Engineer: The target is nitric oxide dioxygenase from Bacteroidota, and the binder is a helical miniprotein of 83 residues.

Target: MPITFISGGVGVTPLISMLQSLSFDKPSQPLTWVHPCRNQTVHAFKEDVKSMAENNPDLSQHIFYDALTEKDEKDGVLQGPLDLNKIEAFPKESQYYICGPAGFIAQQHKELIAKGVPGDAISFEEFGPQLLNLN

Starting binder: LSPELRRAQREVLREIRRLADSLLDRVKTLSRRDAYALQHRVFREIAHLAGQIDDEEFQEEVIAMSARVRREVKRIARERARR

A model of the two together, with the target as the first chain:
Amino acid sequence: MPITFISGGVGVTPLISMLQSLSFDKPSQPLTWVHPCRNQTVHAFKEDVKSMAENNPDLSQHIFYDALTEKDEKDGVLQGPLDLNKIEAFPKESQYYICGPAGFIAQQHKELIAKGVPGDAISFEEFGPQLLNLN
Amino acid sequence: LSPELRRAQREVLREIRRLADSLLDRVKTLSRRDAYALQHRVFREIAHLAGQIDDEEFQEEVIAMSARVRREVKRIARERARR
């Protein structure tokens, strides 16, 4: 079963560790990495994922920048914000892991459901602020 | 930023650095598989801590630090495997 990772904000951090473990344990695992960020200077794990892709031919990436330059576009980066409709052949038969703020998760979950992904194929974990007046 | 929010950022970052340092020490005695498993658990905790701070630049700083930590984990685990 293919696996697709969709990260928002700090949610990228646990997802890169999952990608690393799978790439090491299951080098033939079909994997898709979807990551939006502000621009090239804050593109986390760029070289790490590139290196994994060089050793895992079934790993694909879809990277989105909010501030996209012509060079970034030539390098295959997509114009943010994250829009799953810009990803061609988005597979319904995949497990999905979404990590990020609640609004990001809700939006991506809604889009996946609309694309026909079964709800039980979608896992997520929220990473967001606590209320300032805890208790 | 208010002084209390800056203090919260410093406290969260201090805890995150402590978790990262502990991870780097612990992986020296683990197999690559176990090192990556421990890294994942620690990275989830780091993400939860950083998520408490609703500040994009702070979160980007934590993510950048996590990238450096991951590269160090990989280096240590490969050296360990070479015996």

Where do they meet?

Analyst: Binder helices 2 and 3 cover a hydrophobic patch that includes target Val10, Pro14, Ile16, Phe45 and Phe127, bordered by charged Asp25, Arg38, Asp48 and Glu125. All structures and binding effects here are computed, not measured. Each variant is compared with the incumbent, the best design so far.

Engineer: Is complex formation favoured or disfavoured by S66A?

Analyst: Neither, as predicted, so the starting design stays. On binder helix 3, serine and alanine both only graze target Thr13 and Phe45, suggesting that the hydroxyl contributes little.

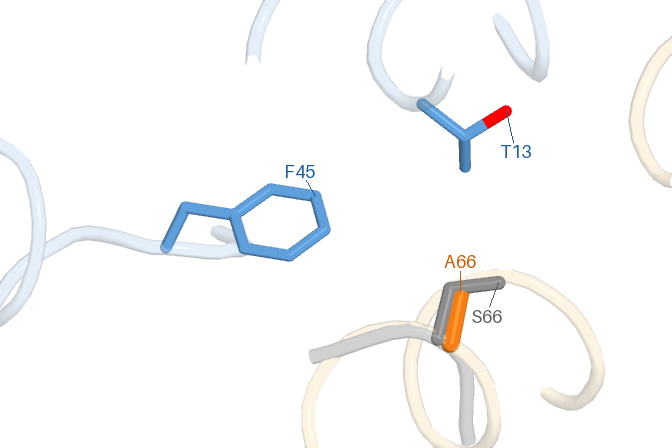
S66A beside target Thr13 and Phe45, with the old side chain gray, the new one orange and target residues blue. Dashes in these pictures mark polar contacts in a single prediction; some don't hold up in repeat predictions, and the text doesn't count them.

Engineer: Is Q52V expected to enhance or reduce affinity?

Analyst: It is expected to reduce it. Binder Gln52 skims target Gly128 and Gln130, as does valine, which also brushes Pro129. These contacts hardly explain the loss, though a beta-branched residue may suit helix 2 poorly.

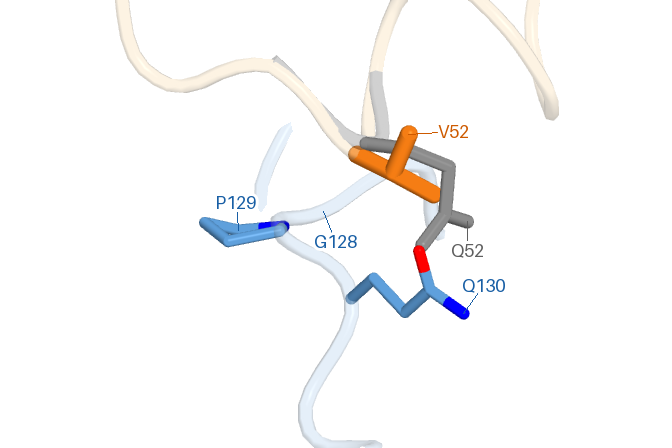
Q52V beside target Gly128, Pro129 and Gln130.

Engineer: Would I63T+A67V leave binding unaffected?

Analyst: No, predicted binding drops. On helix 3, binder Ile63 rests against target Val10 and Val12, which the smaller, polar threonine scarcely reaches. Binder Val67 keeps alanine's contact with target Phe45 and adds Ala44. Lost hydrophobic packing is a plausible cause, but neither substitution is tested alone.

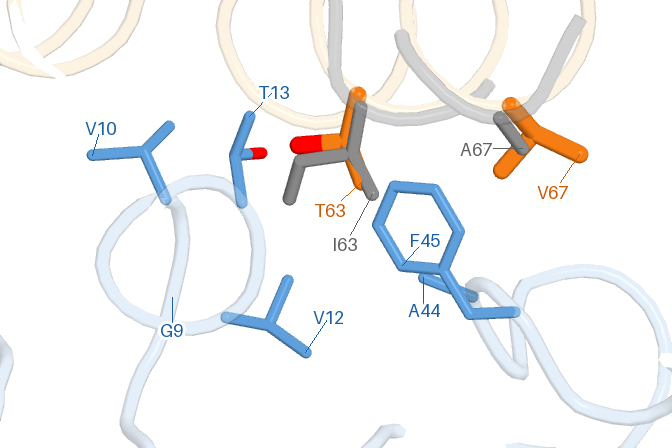
I63T+A67V among target Val10, Val12, Ala44 and Phe45.

Engineer: Does R32Q+H48R do anything to binding?

Analyst: Yes, it strengthens predicted binding and becomes the incumbent. On helix 2, binder Gln32 lies against target Phe24 as arginine did. Binder Arg48 keeps histidine's contact with target Phe127 but loses its packing and hydrogen bond with Glu125. Elsewhere, binder Arg71 gains a salt bridge to target Asp48. That may help, but the credit cannot be assigned to either substitution.

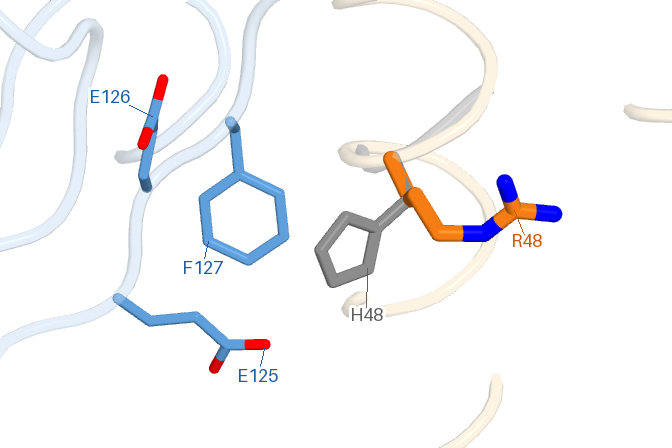
H48R beside target Glu125, Glu126 and Phe127.

Engineer: On that incumbent, does Q59Y favour or disfavour the complex?

Analyst: It strongly disfavours it in the prediction. On binder helix 3, both side chains contact target Val10, but salt bridges from binder Glu56 to target Arg38 and binder Arg71 to target Asp48 disappear, while binder Lys74 picks up Asp48. The bulky ring may shift the helix.

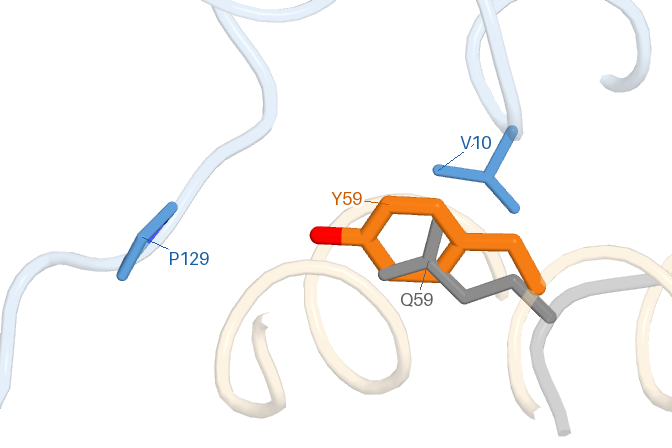
Q59Y beside target Val10 and Pro129.

Engineer: Should R48F be affinity-enhancing or affinity-reducing?

Analyst: Reducing is the expectation. Binder Arg48 leans on target Phe127, whereas phenylalanine sits against target Gln130 and Leu131 instead. Losing the original contact, or the positive charge near acidic target residues, may be the cost.

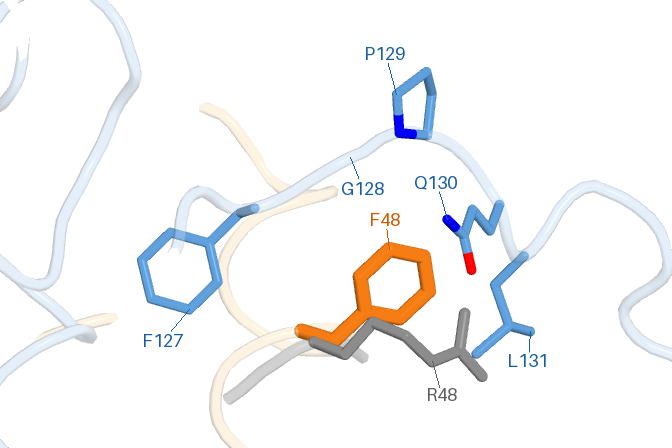
R48F beside the target stretch from Phe127 to Leu131.

Engineer: Is it true that H40Q would leave binding unaffected?

Analyst: No, modelled binding falls. Binder His40, on helix 2, nestles against target Pro14, Ser17 and Met18, hydrogen bonding to Ser17 and the Pro14 backbone. Glutamine keeps only the packing with Ser17 and Met18. The rigid ring probably supplies shape and bonding geometry together.

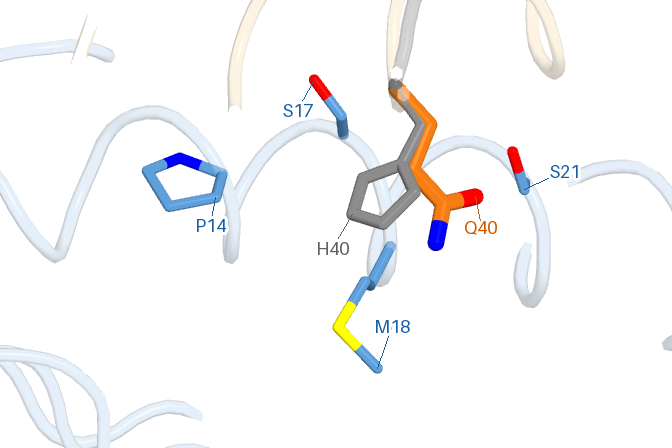
H40Q among target Pro14, Ser17, Met18 and Ser21.

Engineer: Does E56Y affect binding at all?

Analyst: Yes, it is predicted to weaken it. Binder Glu56, on helix 3, forms a salt bridge with target Arg38, while tyrosine merely lies against it. The lost charge pairing may matter, though binder Arg71 also loses its bridge.

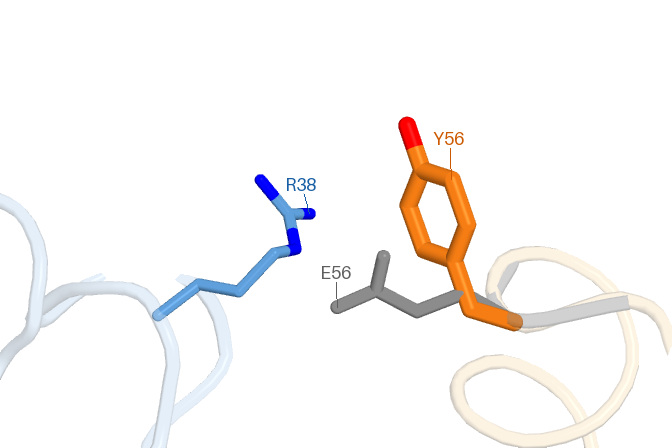
E56Y beside target Arg38.

Engineer: Is complex formation favoured or disfavoured by G51P+E56G?

Analyst: Heavily disfavoured, by prediction. Binder Gly51 has only glancing contacts, while proline presses against target Val10, Phe127 and Gly128. Binder Gly56 gives up the bridge to target Arg38, and binder His40 loses its hydrogen bond to target Ser17. Proline could distort helix 2 and glycine loosen helix 3, but their effects are not separated.

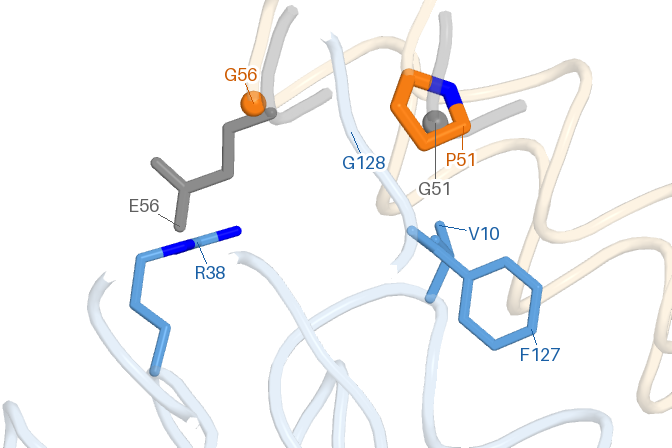
G51P+E56G with target Val10, Arg38, Phe127 and Gly128.

Engineer: Is Y36F expected to raise or lower affinity?

Analyst: It is expected to lower it. On binder helix 2, either ring rests against target Gln20 and Phe24. Binder Arg71 loses its bridge, but the local contacts do not reveal why removing the hydroxyl matters.

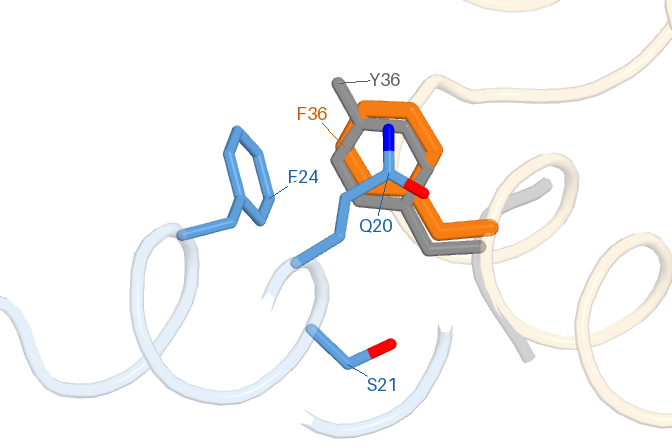
Y36F beside target Gln20, Ser21 and Phe24.

Engineer: Would binding stay the same with R70F?

Analyst: No, predicted binding rises, and this variant becomes the incumbent. Binder Arg70, on helix 3, contacts target Phe45, hydrogen bonds to Gln20 and bridges to Asp48. Phenylalanine forfeits those polar bonds but touches all three residues and adds target Ile16 and Met52. Binder Lys74 meanwhile joins Arg71 in pairing with target Asp48. The ring seems to fill a hydrophobic recess while its neighbours satisfy the charge.

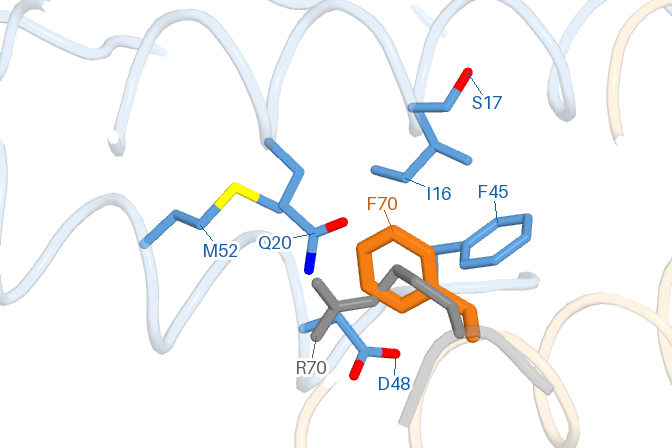
R70F among target Ile16, Gln20, Phe45, Asp48 and Met52.

Engineer: Does adding L1P+I53V do anything to binding?

Analyst: Not really, the prediction is neutral. Both positions lie in binder loops and have no lasting target contact before or after.

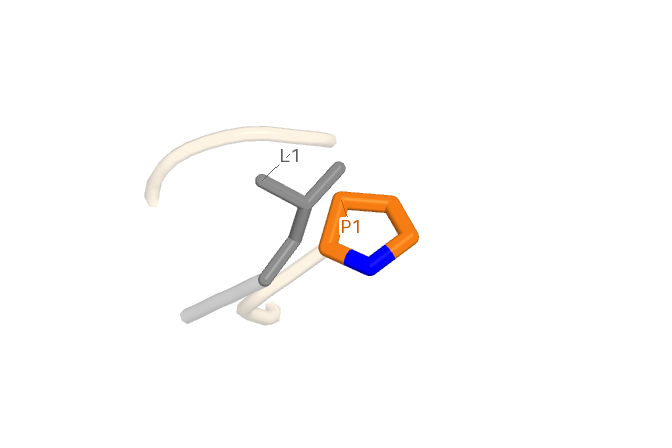
L1P, with no target residue near enough to draw.

Engineer: Does E56L favour or disfavour the complex?

Analyst: Neither, as modelled. In this incumbent, binder Glu56 only brushes target Arg38, and leucine does likewise. Unlike with E56Y, there is no salt bridge to lose, which may explain the difference.

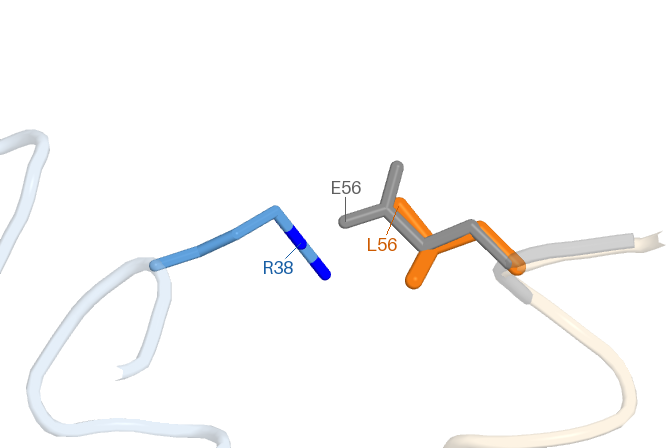
E56L beside target Arg38.

Engineer: Is E11R expected to enhance or reduce affinity?

Analyst: Neither is expected. This charge reversal lies on binder helix 1, where neither side chain steadily engages the target.

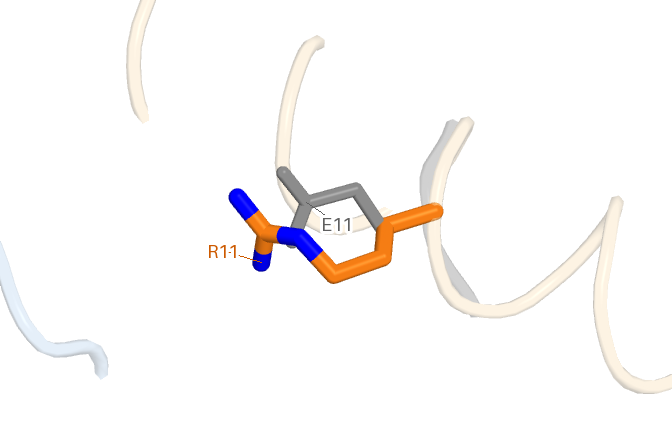
E11R, with no target residue close enough to show.

Engineer: Would Q52A leave binding unaffected?

Analyst: Yes, predicted binding is essentially unchanged. Binder Gln52 now has no persistent contact, and alanine just grazes target Gly128, Pro129 and Leu132. Alanine suits helices better than valine, which could explain the contrast with Q52V, although the incumbents differ.

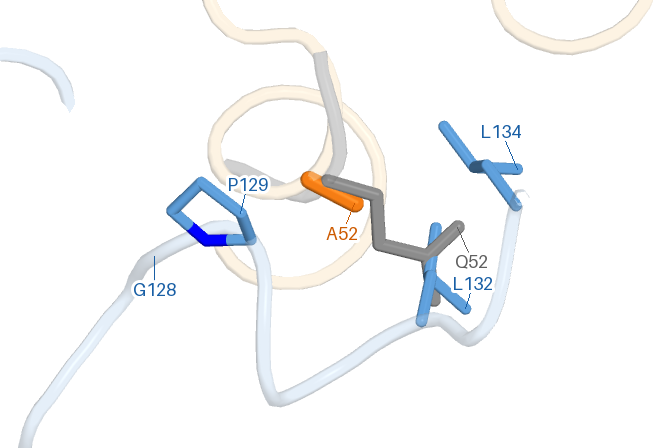
Q52A beside target Gly128, Pro129, Leu132 and Leu134.

Engineer: Does Q52A+S66A change binding at all?

Analyst: Not appreciably in the prediction. Binder Ala52 gains faint contact with target Gly128 and Pro129, while binder Ala66, like serine, skims target Thr13 and Phe45. Both seem peripheral, and the incumbent stays.

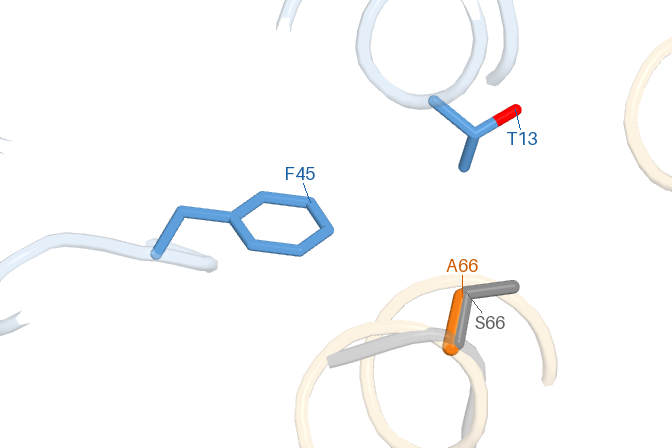
S66A beside target Thr13 and Phe45.

Engineer: Which design is best overall?

Analyst: The one carrying R32Q+H48R+R70F, which is predicted to bind better than the start and has a confidently modelled interface.

Final binder: LSPELRRAQREVLREIRRLADSLLDRVKTLSQRDAYALQHRVFREIARLAGQIDDEEFQEEVIAMSARVFREVKRIARERARR

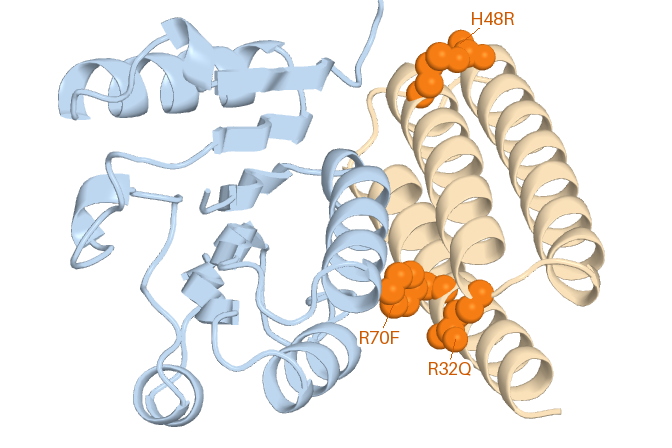
The whole final complex, with the target pale blue, the binder pale orange and side chains that differ from the start as orange spheres.

Engineer: What does this target want from a binder?

Analyst: The predictions favour hydrophobic packing with well-placed polar partners around it. On binder helix 3, that means aromatic Phe70 against target Ile16, Phe45 and Met52, and probably a large aliphatic residue like binder Ile63 over target Val10 and Val12. Binder Arg71 and Lys74 complement target Asp48, though neither is tested directly. On helix 2, the preferences are histidine over glutamine at 40, tyrosine over phenylalanine at 36, and arginine over phenylalanine at 48, alongside Gln32. Binder Phe43, Arg44 and Glu60 also line the interface but are never varied.

The predictions argue against tyrosine at binder position 59, valine at 52, and the helix-breaking pair G51P+E56G. They also favour keeping binder Glu56 wherever it bridges to target Arg38. Substitutions at positions that stay clear of the target bring no predicted gain.